The target is growth arrest and DNA-damage-inducible, beta b, from Takifugu: LDLFLDQVDYFVDLTMTLEDLIGTGNRDKRLDPVSQALEELLVAAQRQDCLTLGVYESAKLMNVDPDSVVLCVLATDEEDEDDIALQIHFTLLQAFCCDNDVNILRLSGMRRLTQLLEDDAGVGTEPRDLHCILVTNPPVQPLQCQALQHVSSFCQESRGQNQWVPCLELQDR

The starting design is a minibinder of 63 residues: QPSYVRRLIEKAYRESGGDIEEFLERLAELLEEASPEFDEEEQEEIDIYLRLVRHALKRLERQ

Predicted complex (target, then binder):
């Protein structure tokens, strides 16, 4: 599995290496403002009906209307690392996003993510798949959220440093 | 129950021996040969993933 995943990292990001990630070792607190902006963006997008949730639903939207997508978020925790089917779904979406100039990032902190998006009155509804989240910007009623600019700039700056799929962490409270 | 596509992904992974190009080629073959008996939603899912796999293969050719 690890050798396969190394090929995936090369396939998606030709210059980012495992050693670059390990070299920072500790949580990078300079990213806390970006993580906070991402939280604000996700809450605002949910409120404005600009989220698509789920690996399949996201793959479908990416095939049908990728131009409507302003951000792709791939979220996991440690227990998901052994799920090869999920990792392959991520691989396919990452390759597609990178080639179609869709901003994409990986996210850890699934507990916080679930809490953040939970405040809808969804008691008794089906569990939602939060492993892949698309933020959309409809042409008729565009998403209104200033934090989108902050997250988008982060993705573009990371791409300029050849980090095409940067990683963020949401902090538990 | 895992989806039909999820089972095809797992099969291609086992058969590829850990090589991503062999994996993607095998998965494309399995998706092309798939014949879900009756479910229009399953056929749509197959078509979506086949497009994604073919895109990934095309990307590998450029490398």

The site is mostly helical. The binder's first two helices meet target F4, Q7 and V8 and the stretch from D83 to I88. Its third helix runs from target Y56 and K60, across L92 and F96, to F11 and D99. Nothing here is measured in a lab: structures are predicted, and each effect is judged from how the model rates the interface. Each mutant is compared with its parent, the best design up to that point.

Y13R/L24Q scores far below the starting design. In the parent, binder Y13 in helix 1 rests against target F4 and I84, while L24 in helix 2 only grazes target L92. The mutant cannot be placed reliably on the target, so its contacts are unknown. Both substitutions put polar groups near hydrophobic surface, and either could be responsible.

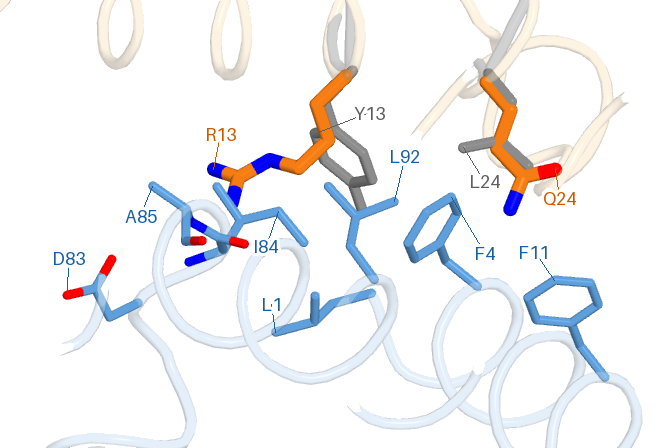
Y13R/L24Q laid onto the parent's pose, with old side chains in gray, new ones in orange and target residues, including F4, I84 and L92, in blue. In every panel, a dashed line is a polar contact in that particular model; the discussion ignores those that don't recur across predictions.

L24I alone is predicted to be strongly deleterious, and it too leaves the binder's placement uncertain. The leucine's marginal contact with target L92 does not explain so large an effect. Isoleucine branches closer to the backbone, which may disturb helix 2 or its packing within the binder.

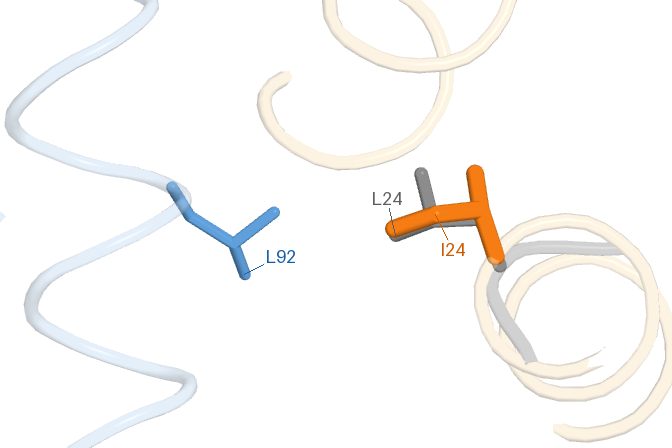
Binder L24I beside target L92.

For E45D, in helix 3, the predicted effect is strongly negative. Binder E45 lies against target Y56, and aspartate keeps that contact and adds a hydrogen bond to it. Elsewhere, binder I9 leaves target A85 and binder Y13 reaches target L1. These shifts hardly account for the drop, though aspartate's weaker preference for helices may contribute.

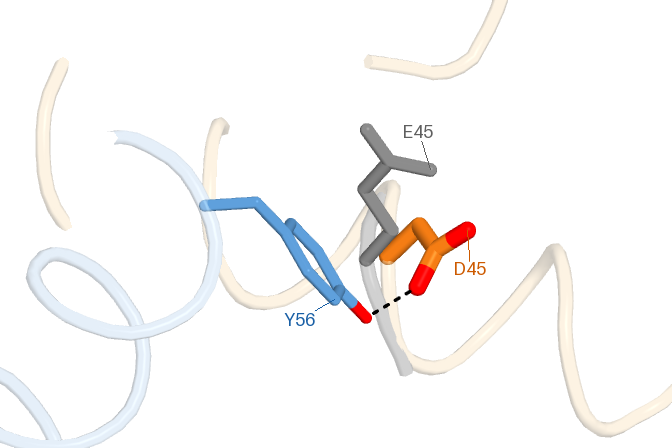
Binder E45D beside target Y56.

A56G is a poorer predicted binder than the parent. The methyl group of binder A56 sits against target F11, and glycine is left almost out of reach of the ring. The cost probably combines lost hydrophobic contact with a more flexible helix 3.

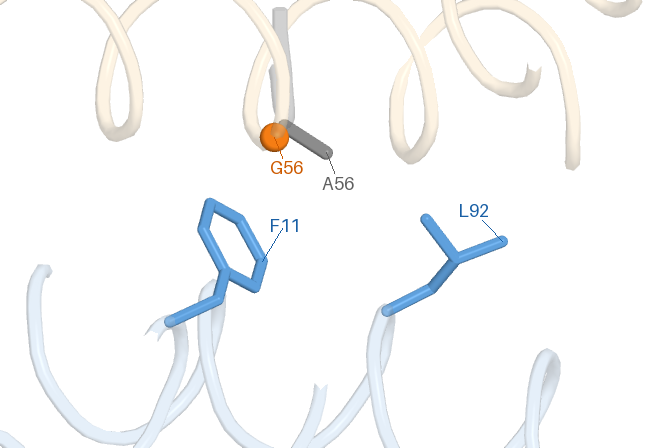
Binder A56G with target F11 and L92.

I48L scores far below the parent. From helix 3, binder I48 covers target Y56, A59 and K60, whereas leucine keeps A59 and trades the others for N63. Farther along, binder R59 loses target A95, and binder Q63 loses its hydrogen bond to the target F11 backbone. Since the two side chains are isomers, shape is the likely cause, perhaps by changing how the whole helix sits.

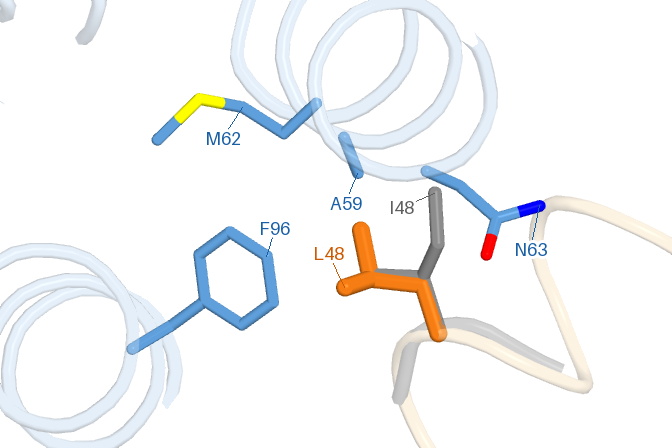
Binder I48L with target A59, M62, N63 and F96, the parent laid onto the mutant's pose.

The predicted effect of E45F is negative. Like the glutamate, the phenylalanine touches only target Y56. Meanwhile binder I48, V53 and R59 lose their packing against target Y56, L92 and D99, respectively. A rigid ring here may hold helix 3 away from the surface without finding new partners of its own.

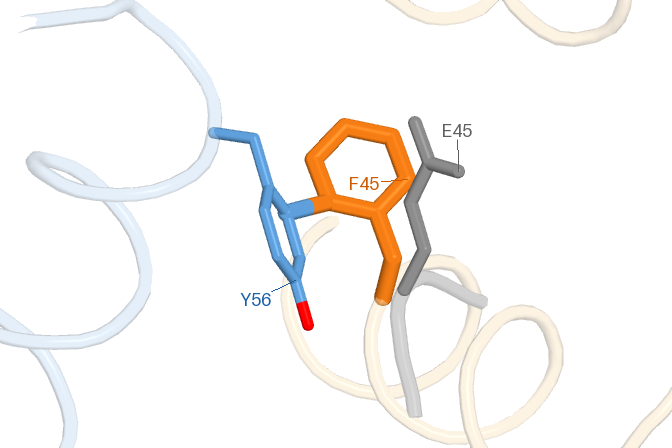
Binder E45F beside target Y56.

L52V/L60F is a much poorer predicted binder. In the parent's helix 3, L52 lies on target L92 and F96, and L60 lies on target F11. The mutant has no dependable bound arrangement. Valine may be too short for the central hydrophobic patch, or phenylalanine too bulky beside target F11, but the two effects cannot be separated.

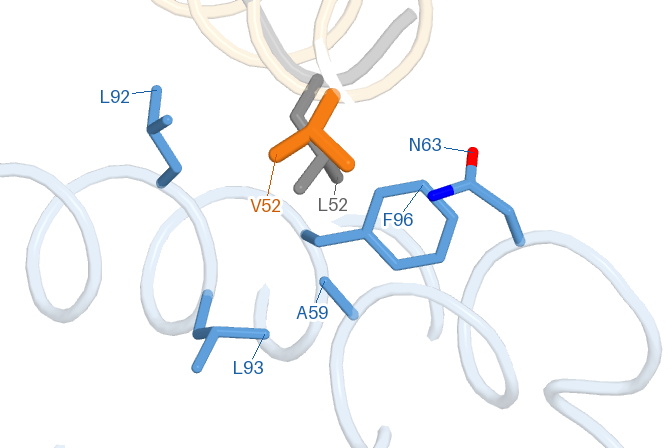
Binder L52V with target A59, N63, L92, L93 and F96.

R59Q is predicted to be deleterious. Near the end of helix 3, binder R59 forms a salt bridge with target D99, hydrogen bonds to the backbone of target F11 and V12, and lies along F11 and A95. Glutamine retains only the packing on F11 and A95, and binder H55 also stops packing against target D99. This acidic edge of the site appears to suit a long, positively charged side chain.

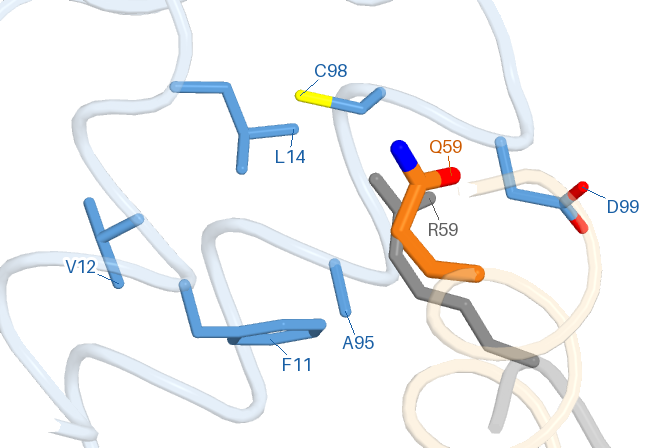
Binder R59Q with target residues including F11, V12, A95 and D99.

L24Y/L60F has a strongly negative predicted effect. Binder Y24 makes fuller contact with target L92 than leucine does and hydrogen bonds to target T91. Binder F60, however, gives up the leucine's contact with target F11, and binder R59 and Q63 lose their hydrogen bonds to that residue's backbone. Both mutants containing L60F fare badly, but so does every mutant altered at position 24, so neither substitution can take the blame alone.

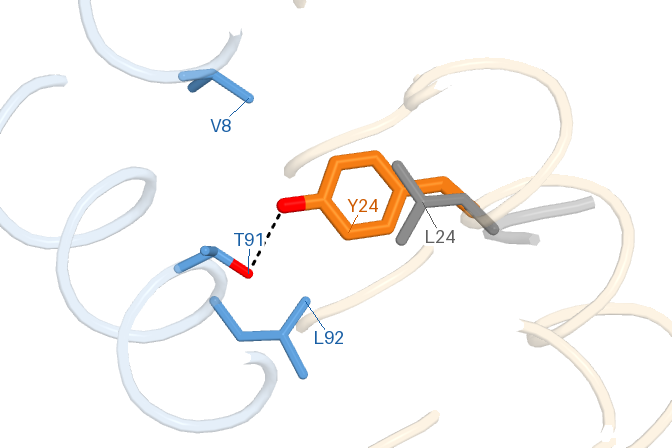
Binder L24Y with target V8, T91 and L92.

V53T is predicted to be neutral, and the parent is retained. Binder V53 in helix 3 packs against target L92, while the similarly shaped but more polar threonine only brushes it. That particular contact seems to contribute little.

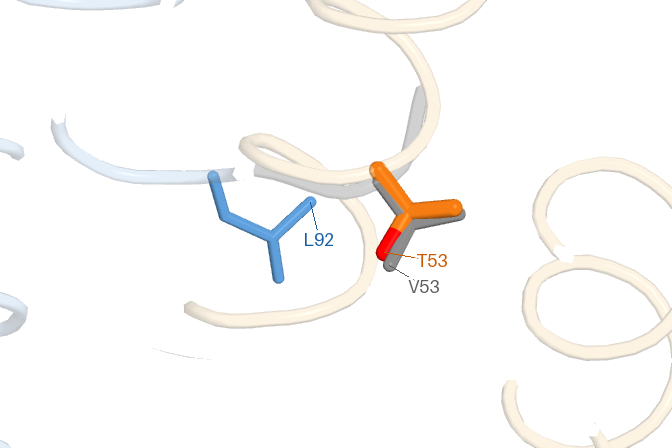
Binder V53T beside target L92.

R59W scores below the parent. Tryptophan still lies on target F11 and A95, but the salt bridge to target D99 and the arginine's hydrogen bonds to the target backbone are gone. The pattern matches R59Q, suggesting that neither a neutral amide nor a large aromatic surface replaces the guanidinium group.

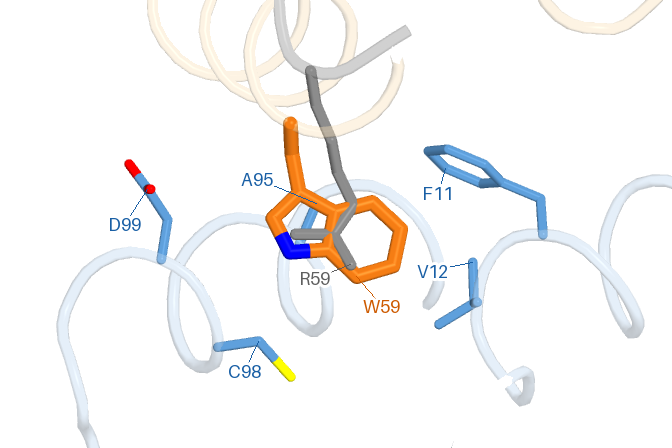
Binder R59W with target F11, V12, A95, C98 and D99.

I20V, in helix 2, scores about level with the parent and is not carried forward. Valine reaches target F4, Q7 and V8, just as isoleucine does. The backbone hydrogen bonds from binder positions 18 and 20 to target Q7 disappear, with no evident net cost. Preserved side-chain packing may be what matters more here.

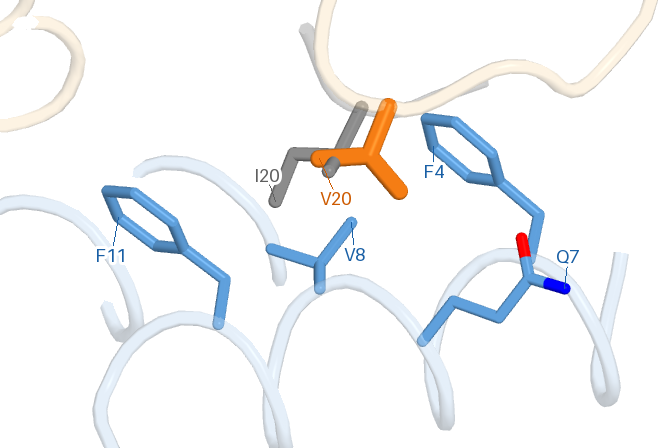
Binder I20V with target F4, Q7, V8 and F11.

I20F is a better predicted binder and becomes the parent. Phenylalanine keeps the contacts with target F4, Q7 and V8, including the backbone hydrogen bond to Q7, and extends to target F11. The gain plausibly comes from filling more of this aromatic patch, since neither isoleucine nor valine reaches that far.

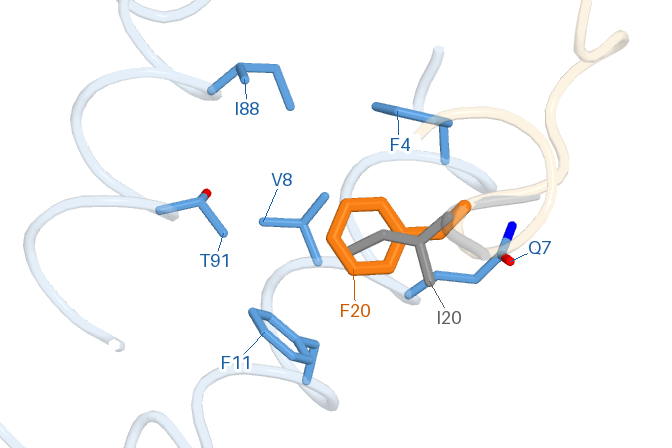
Binder I20F with target F4, Q7, V8, F11, I88 and T91.

P2N/R59Q scores far below this new parent. Binder position 2, in the N-terminal loop, has no consistent target contact as proline or asparagine. Binder Q59 keeps target F11 and A95 and hydrogen bonds to the A95 backbone, but again forfeits the salt bridge to target D99. That loss fits the earlier results, while the larger drop could reflect either P2N or the changed parent.

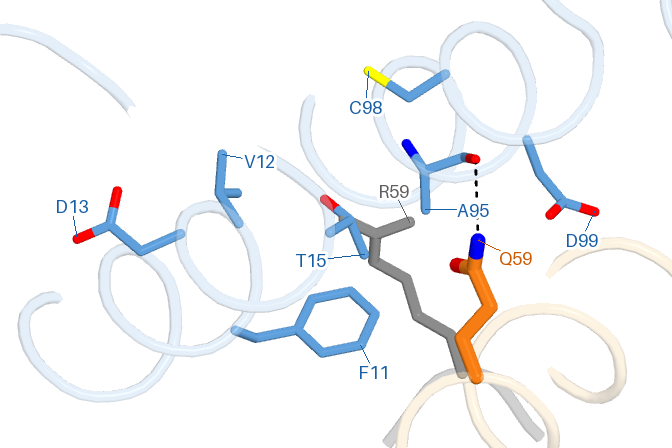
Binder R59Q with nearby target residues including F11, A95 and D99.

E45L/I48G is predicted to be beneficial, and both substitutions join I20F in the parent. Where binder E45 touches only target Y56, leucine spans Y56, E57 and K60. Glycine at 48 gives up the isoleucine's packing and merely skims target A59, K60 and N63. The surrounding interface also adjusts: binder V5 gains target Y56 and binder Y49 gains target A59 and L92, while binder I9, Y13 and V53 lose target I88, I84 and L92, respectively. One reading is that L45 takes over surface vacated by I48 and lets the helix settle differently, though this mutant alone cannot divide the credit.

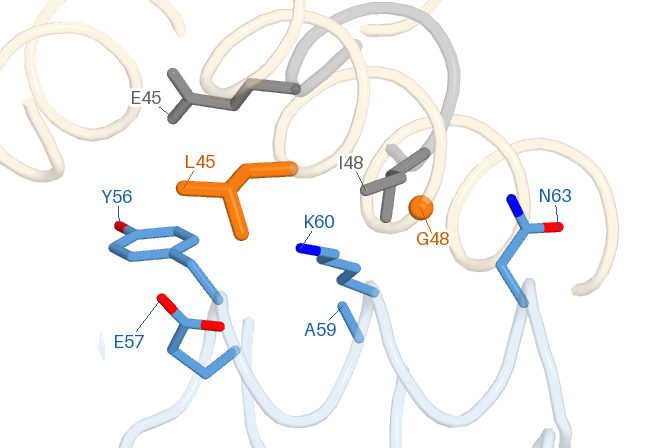
Binder E45L/I48G with target Y56, E57, A59, K60 and N63.

The predicted effect of I9V is neutral, so isoleucine stays. In this parent, binder I9 in helix 1 contacts only target A85, and valine does the same. The smaller branched side chain is apparently enough for that contact.

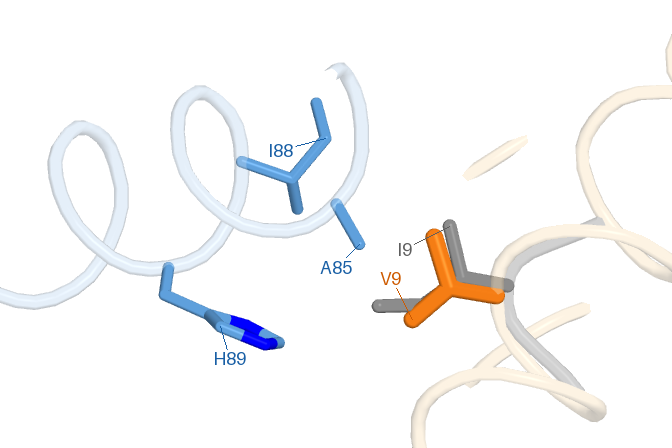
Binder I9V with target A85, I88 and H89.

L45E, which restores the original glutamate while keeping G48, is a poorer predicted binder. The side chain still meets target Y56, but it loses the packing on target E57 and K60 and brings its negative charge close to E57. Binder P2 and Y49 also lose target Y56 and A59, respectively. This isolates a contribution from L45 when G48 is present, probably through wider packing and the absence of charge repulsion. Leucine is kept.

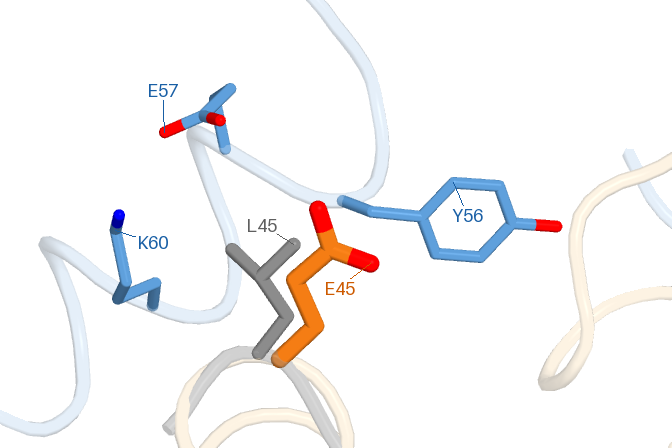
Binder L45E with target Y56, E57 and K60.

Y13I scores above the parent and is carried forward. Binder Y13 lies on target F4 and hydrogen bonds to the backbone of target L1. Isoleucine keeps only the F4 contact, but binder I9, one turn away, regains target I88. A more compact hydrophobic side chain may let helix 1 fit more closely, outweighing the lost hydrogen bond.

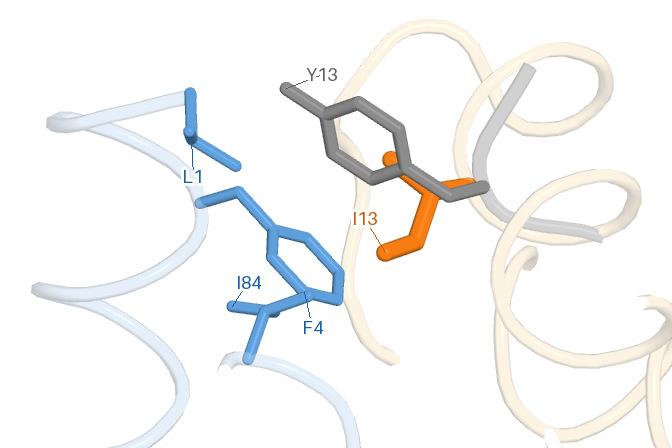
Binder Y13I with target L1, F4 and I84.

The best design overall is Y13I/I20F/E45L/I48G, which scores far above the starting design and has a confidently predicted interface: QPSYVRRLIEKAIRESGGDFEEFLERLAELLEEASPEFDEEEQELIDGYLRLVRHALKRLERQ

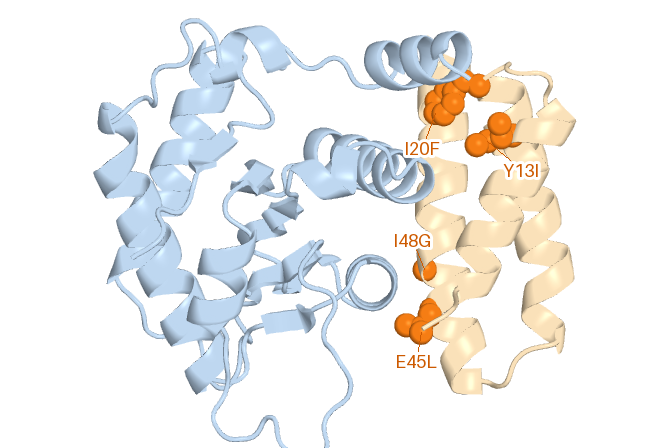
The final complex, with the target in pale blue, the binder in pale orange and the side chains that differ from the start as orange spheres.

The predictions favor a binder that covers this target's hydrophobic surface with closely fitted side chains and meets its charged edges with opposite charges. At the patch formed by target F4, V8 and F11, they prefer an aromatic residue at binder position 20 and a compact hydrophobic one at 13, with binder F23, A56 and L60 completing the cover. Beside target Y56, E57 and K60, they favor leucine at binder position 45, tested only together with glycine at 48. In the middle of the final interface, binder Y49 meets target Y56, H89 and L92, binder L52 meets target A59, L93 and F96, and binder H55 meets target A95, F96 and D99, although none of these is tested on its own. Among the charged contacts, binder R59 opposite target D99 has the best support. Binder R6, E44 and R62 add modelled salt bridges to target D83, K60 and D99, respectively.

The predictions disfavor an acidic residue or phenylalanine at binder position 45, leucine at 48, glycine at 56 and uncharged replacements for R59. They also argue for keeping binder L24, where even isoleucine is costly despite little target contact, and more tentatively L52 and L60, which are changed only in double mutants. Binder positions 9 and 53 tolerate the conservative substitutions tried. An added hydrogen bond is a poor guide at this site, where the predicted gains accompany changes in hydrophobic packing that leave the salt bridge from binder R59 to target D99 intact.